# Contacts across an arginine-centred site on a bacterial phosphodiesterase

## The site and the starting binder

An arginine flanked by histidine and tryptophan side chains gives this site its character: a positive charge set among aromatic rings. It belongs to a glycerophosphoryl diester phosphodiesterase from Bacteroidota, and the binder examined here is a minibinder of 65 residues. The binding effects described below are plausible, but they and the structures are computed, not measured.

Target sequence: MKRNLLAILLLFTGVCSAQQKGRTASAIMQHFLHPDGKYVLVAAHRGDWRNAPENSIHALQLCIQMGVDIMETDVRKTKDGVLVLMHDDRIDRTTSGKGLVKELTWDSLQHVTLRQGHGGPTEEHIPTFEAFMQAVKGKPILINLDKGWDIIPEMYAILKKTGTVEQALFKGNLPLAQLRQQFGNVMDSIHYMPMVHPSDYSADKTGAERPDSLIAGFYDHYRPAGFELVFDKEQSPVITEALPAVARHHTTVWLNSLWPSQCAGHDDEKAMINANANWGWLIKAGANTIQTDRPQELLAYLRASKMHD

Starting binder sequence: MEKKYDLNNPKDKDYVEYVYEKLAEIFKKMYENGDLDTEEGQATLEEAEEYSSLAFDILERLVVV

The arginine is R46 of the target, near H45, H87 and W259. A second arginine, R93, lies close by, and the loop running from R115 to P121 borders one side of the site. P198, S199 and S261 border another. In the starting model, the binder's E50 forms salt bridges with R46 and R93, its Y5 and Y15 lie along the 115–121 loop, and its second helix reaches towards S199 and S261.

## The glycine loop and the serine edge

Trial 1 combines K3Y, in the binder's N-terminal loop, with E39A, at the start of helix 2. K3 packs against the target's H118, while E39 forms a salt bridge with K205. It is K3Y with E39A that is being evaluated, and the resulting binder is predicted to be far tighter than the starting design, so both edits are carried forward. Y3 now lies against G120 and P121, and A39 makes only slight contact with S199. A tyrosine ring probably suits the glycine-proline surface better than a lysine does, but the pair does not show how much either edit contributes.

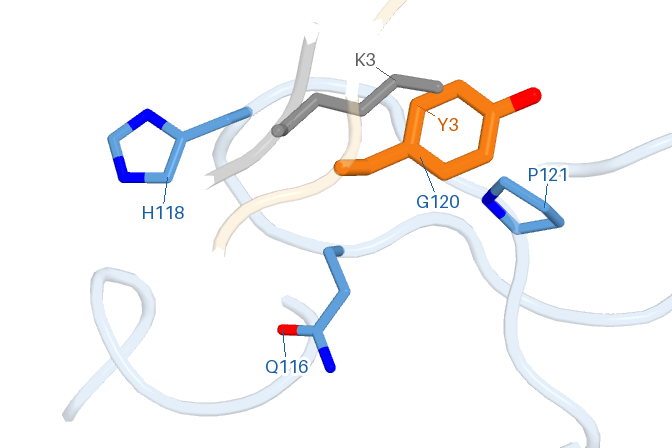
K3Y, with the old side chain in gray, the new one in orange and target residues Q116, H118, G120 and P121 in blue. Throughout, dashed lines are the polar contacts of just the one model drawn; the description keeps to bonds found in a majority of the models.

Trial 2 makes the edit Q42V on helix 2. In the current lead Q42 has no lasting contact with the target, although it sits near S199. Regarding the target, the Q42V variant is predicted to be a much worse binder than the current lead, which is kept. V42 only grazes H197 and S199. The contacts do not account for so large a drop; one possibility is that a greasy side chain is poorly placed beside polar groups.

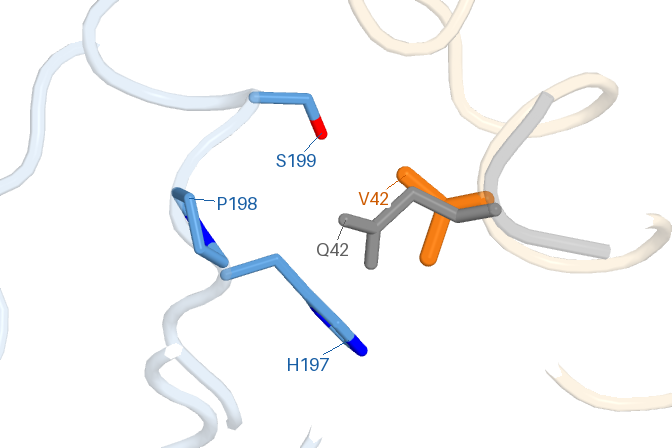
Q42V, drawn with target residues H197, P198 and S199.

Trial 3 makes the edit T38S in the loop just before helix 2, where T38 lightly touches S199. T38S in the binder is expected to lower affinity for the target, and the edit is dropped. S38 touches S199 just as lightly. Further away, the side chains of Y5 and Y15 lose hydrogen bonds to the backbones of G120 and R93. That loss may matter, but nothing at position 38 itself explains the result.

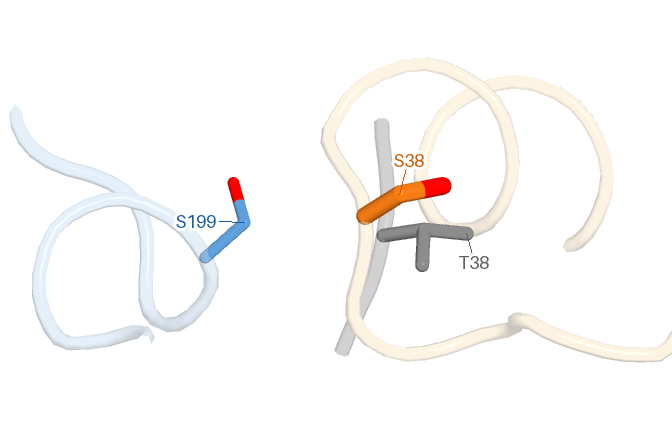
T38S, drawn with target residue S199.

## The arginine pair and S261

Trial 4 makes the edit E50W on helix 2. E50 forms salt bridges with the target's R46 and R93 and packs against R93 and W259, though it also sits near the like-charged E54 of the target. It is E50W that is being evaluated, and the resulting binder is predicted to be far looser than the current lead, which stands. W50 packs against R46, W49, R93 and W259. Broad aromatic contact apparently does not make up for the lost negative charge between two arginines.

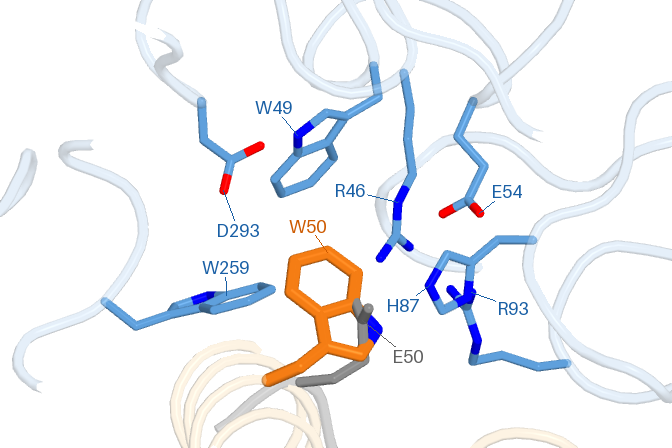
E50W, drawn with target residues R46, W49, E54, H87, R93, W259 and D293.

Trial 5 makes the edit L45S, also on helix 2, where L45 packs against S261. Regarding the target, the L45S variant is predicted to be a worse binder than the current lead, and it is set aside. S45 barely reaches S261, which suggests that the smaller side chain gives up useful packing. Y5 and Y15 lose the same hydrogen bonds as in the previous two trials, so that shift is not particular to this edit.

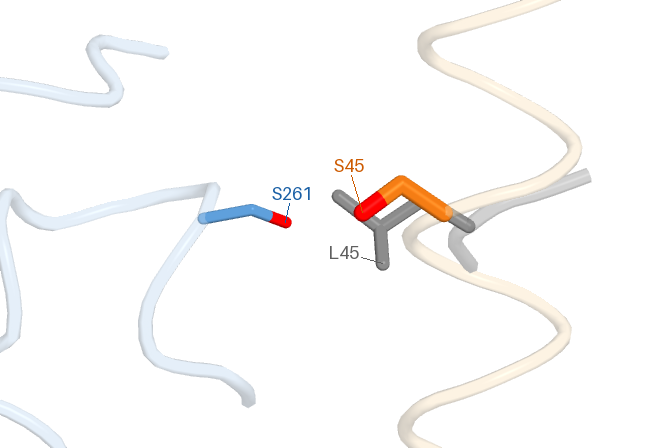
L45S, drawn with target residue S261.

Trial 6 combines T38I with E49T. T38 grazes S199; E49 packs against W259 and hydrogen-bonds to both the backbone and the side chain of S261. T38I with E49T in the binder is expected to lower affinity for the target sharply, and neither edit is kept. The model gives no reliable placement for this variant, so its new contacts cannot be read. Losing E49's hydrogen bonds is a likely contributor, but the two edits cannot be separated.

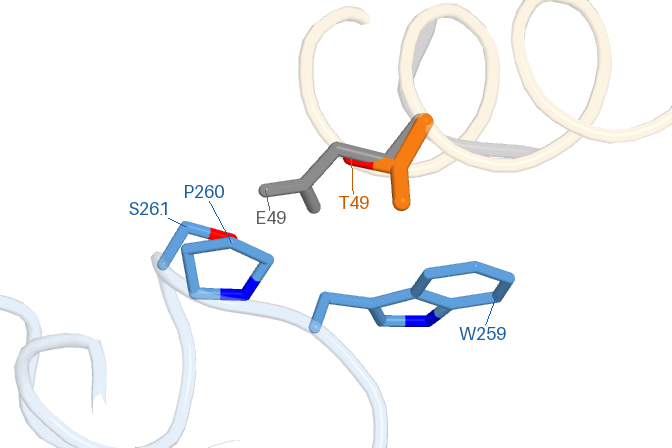
E49T, with the variant laid onto the earlier design's pose and target residues W259, P260 and S261 drawn.

## From R93 to H118

Trial 7 makes the edit L54M, further along helix 2, where L54 packs against R93. It is L54M that is being evaluated, and the resulting binder is predicted to be looser than the current lead, which remains in place. M54 still packs against R93, so the local contact offers no explanation. The hydrogen bonds from Y5 and Y15 are lost once more, which may be part of the cause.

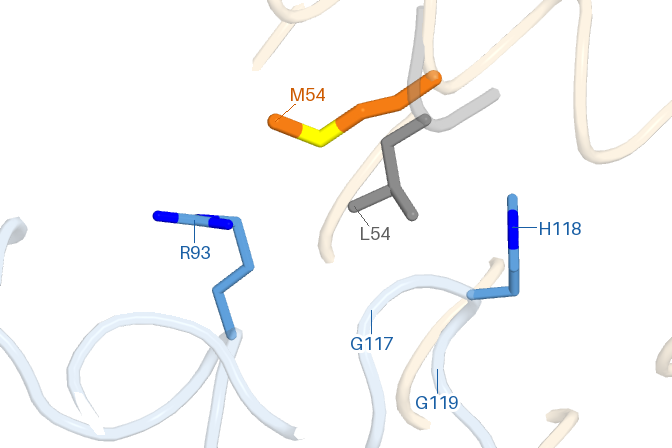
L54M, drawn with target residues R93, G117, H118 and G119.

Trial 8 makes the edit R61E near the end of helix 2. R61 packs against H118 and hydrogen-bonds to it. Regarding the target, the R61E variant is predicted to be a worse binder than the current lead, and the arginine stays. E61 has no lasting contact with the target, although Y5 and Y15 now pack against H118. The shorter, oppositely charged side chain probably cannot replace the arginine's contact.

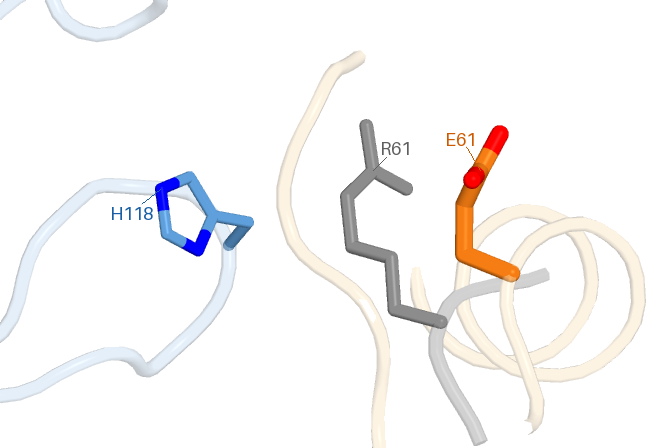
R61E, drawn with target residue H118.

## The charged centre

Trial 9 returns to position 50 with E50D. As before, E50 pairs with R46 and R93, packs against R93 and W259, and lies near the target's E54. E50D in the binder is expected to raise affinity for the target, and the variant becomes the current lead. D50 keeps both salt bridges and its packing on R93, but gives up W259 and now sits near D88. The shorter acid may simply fit better between the arginines while keeping the charge they need.

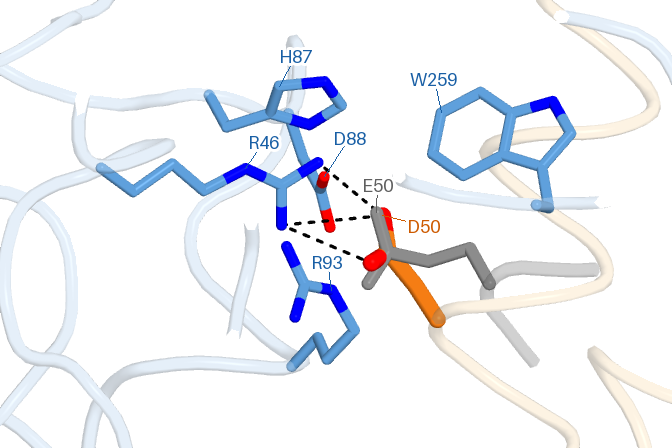
E50D, drawn with target residues R46, H87, D88, R93 and W259.

Trial 10 makes the edit E46P, one helical turn earlier. E46 forms salt bridges with R46 and K147, hydrogen-bonds to H87, and packs against H87 and W259. It is E46P that is being evaluated, and the resulting binder is predicted to be far looser than the current lead, which is retained. No trustworthy pose emerges. Proline removes the charge and also tends to disrupt a helix, and either could be responsible.

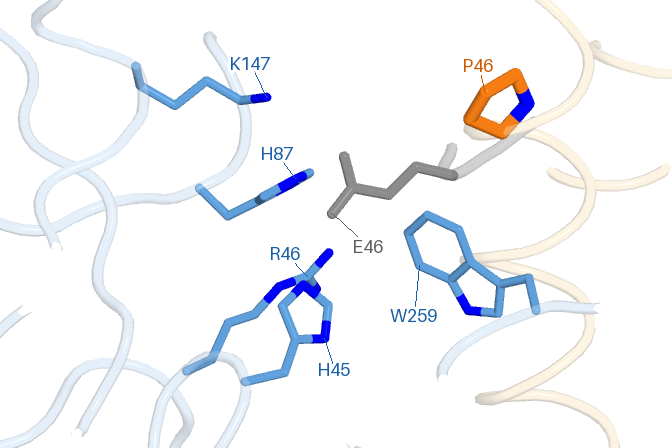
E46P, drawn with target residues H45, R46, H87, K147 and W259.

## The N173 and D232 side

Trial 11 makes the edit A39T at the start of helix 2, where A39 grazes N173 and S199. Regarding the target, the A39T variant is predicted to be about as good a binder as the current lead, so A39 is kept. T39 gains a hydrogen bond to N173, while D50 moves near the target's like-charged E54. The gain and the cost may roughly cancel.

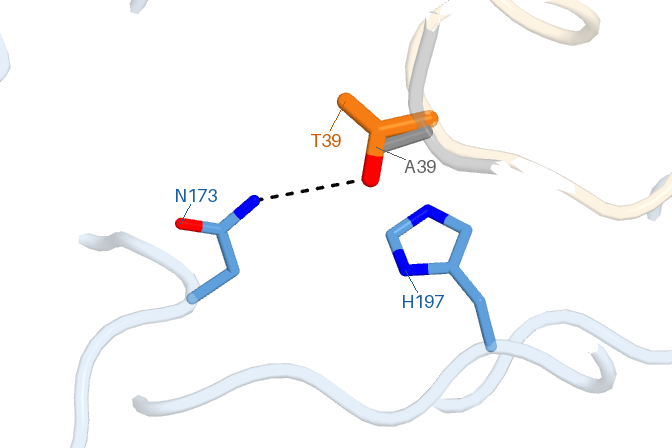
A39T, drawn with target residues N173 and H197.

Trial 12 makes the edit D37N in the loop before helix 2. The backbone of D37 hydrogen-bonds to S199, but its side chain carries the same charge as nearby D232. D37N in the binder is expected to raise affinity for the target, and the variant takes over as the current lead. N37 keeps its backbone bonding to S199, packs against P198 and D232, and hydrogen-bonds to D232. Removing the like charge, and so turning a repulsion into a contact, is the likely reason.

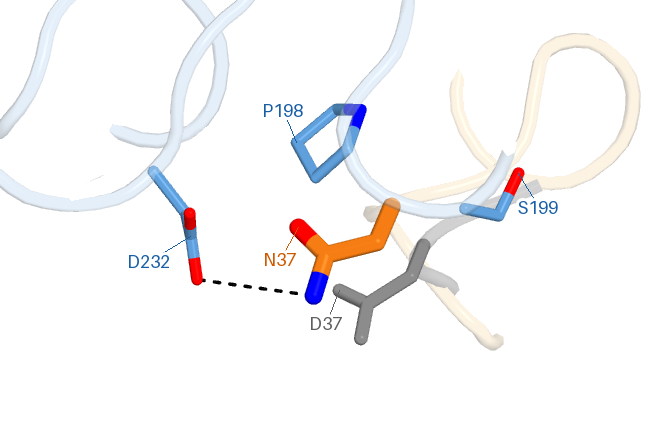
D37N, drawn with target residues P198, S199 and D232.

## Helix 1 and the S199 edge

Trial 13 combines Y18E, on helix 1, with Y51H, on helix 2. Y18 packs against D92 and Y51 against R93. It is Y18E with Y51H that is being evaluated, and the resulting binder is predicted to be far looser than the current lead, so both tyrosines stay. The pose shifts: E18 forms a salt bridge with R115, H51 only grazes R93, and Y3 leaves G120 and P121 for H118. Lost tyrosine packing may outweigh the new salt bridge, though the edits cannot be judged apart.

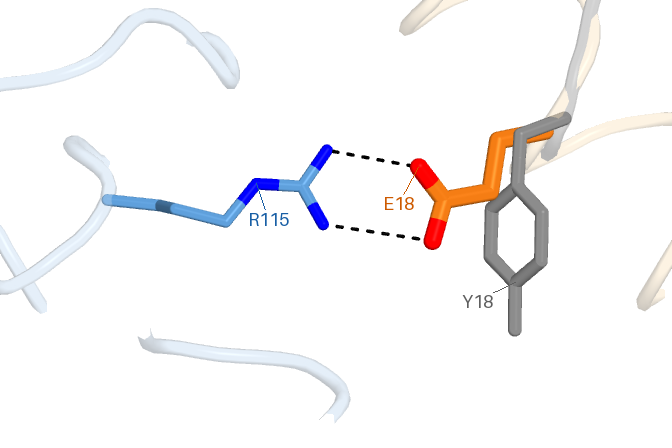
Y18E, with the old binder laid onto the new pose and target residue R115 drawn.

Trial 14 makes the edit T38D, where T38 grazes H197 and S199. Regarding the target, the T38D variant is predicted to be a worse binder than the current lead, and it is not adopted. D38 still touches S199 slightly. Nearby, L36 loses its packing on S261 and Q42 its hydrogen bond to Q262, and these losses may account for the result better than anything D38 does directly.

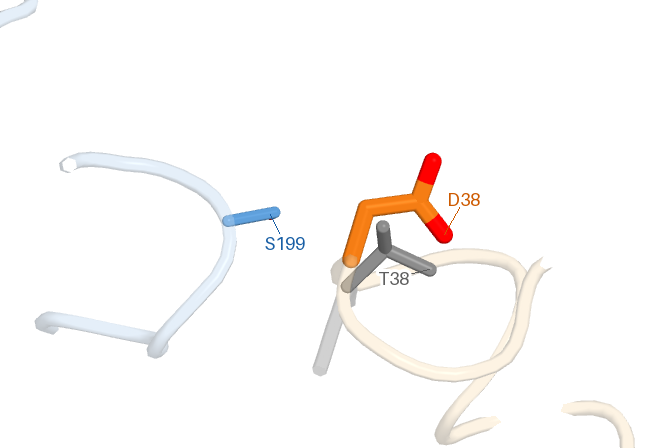
T38D, drawn with target residue S199.

Trial 15 makes the edit Y15I on helix 1. Y15 hydrogen-bonds to the backbone of R93 and packs against R93, R115 and G119. Y15I in the binder is expected to lower affinity for the target greatly, and the tyrosine is kept. The pose shifts, I15 packs only against R115, and Y5 loses its hydrogen bonds to the backbones of H118 and G119. Isoleucine has neither the ring nor the hydroxyl of tyrosine, which probably explains much of the loss.

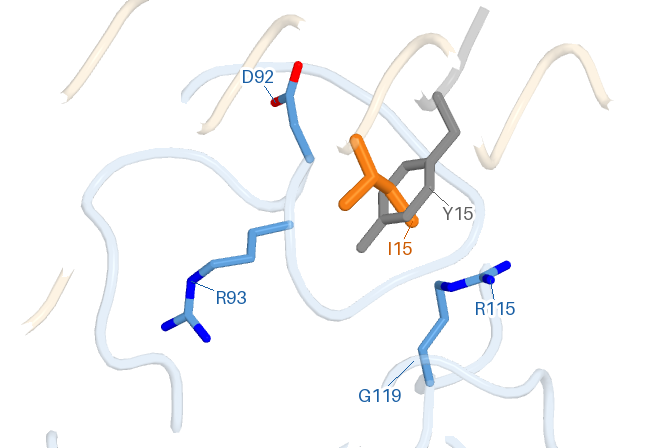
Y15I, drawn with target residues D92, R93, R115 and G119.

The best design overall is therefore the lead from trial 12, which carries K3Y, E39A, E50D and D37N. It is predicted to bind far better than the starting design.

Final binder sequence: MEYKYDLNNPKDKDYVEYVYEKLAEIFKKMYENGDLNTAEGQATLEEAEDYSSLAFDILERLVVV

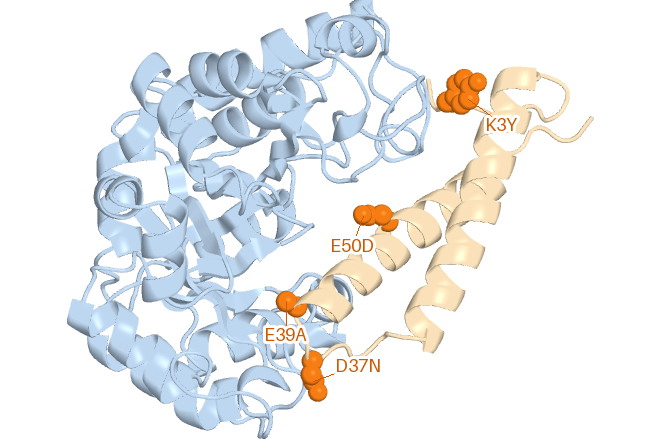
The whole final complex, with the target in pale blue, the binder in pale orange and the side chains that differ from the start as orange spheres.

## What this target wants from a binder

The predictions favor an acid at position 50, between R46 and R93, with aspartate ahead of glutamate and tryptophan far behind. E46 also appears valuable beside R46, K147 and H87, although proline tests the helix as much as the charge.

Along the 115–121 loop, tyrosine is favored at position 15, and probably at position 3, where it was tried only together with E39A. Y18 and Y51 are best kept, since changing both is costly. R61 is preferred to glutamate near H118.

On the serine side, the predictions favor a neutral, polar asparagine at position 37, away from like charge with D232. They also favor glutamine over valine at 42 and leucine over serine at 45. Threonine at 38 is preferred to serine or aspartate, for reasons the contacts leave unclear, as they do for leucine over methionine at 54. E49 is probably worth keeping, but it was changed only alongside T38. Position 39 tolerates alanine or threonine.

What to avoid, then, is losing the acid between the arginines, placing a negative charge by D232, putting proline within helix 2, and trading the tyrosine at position 15 for an aliphatic side chain.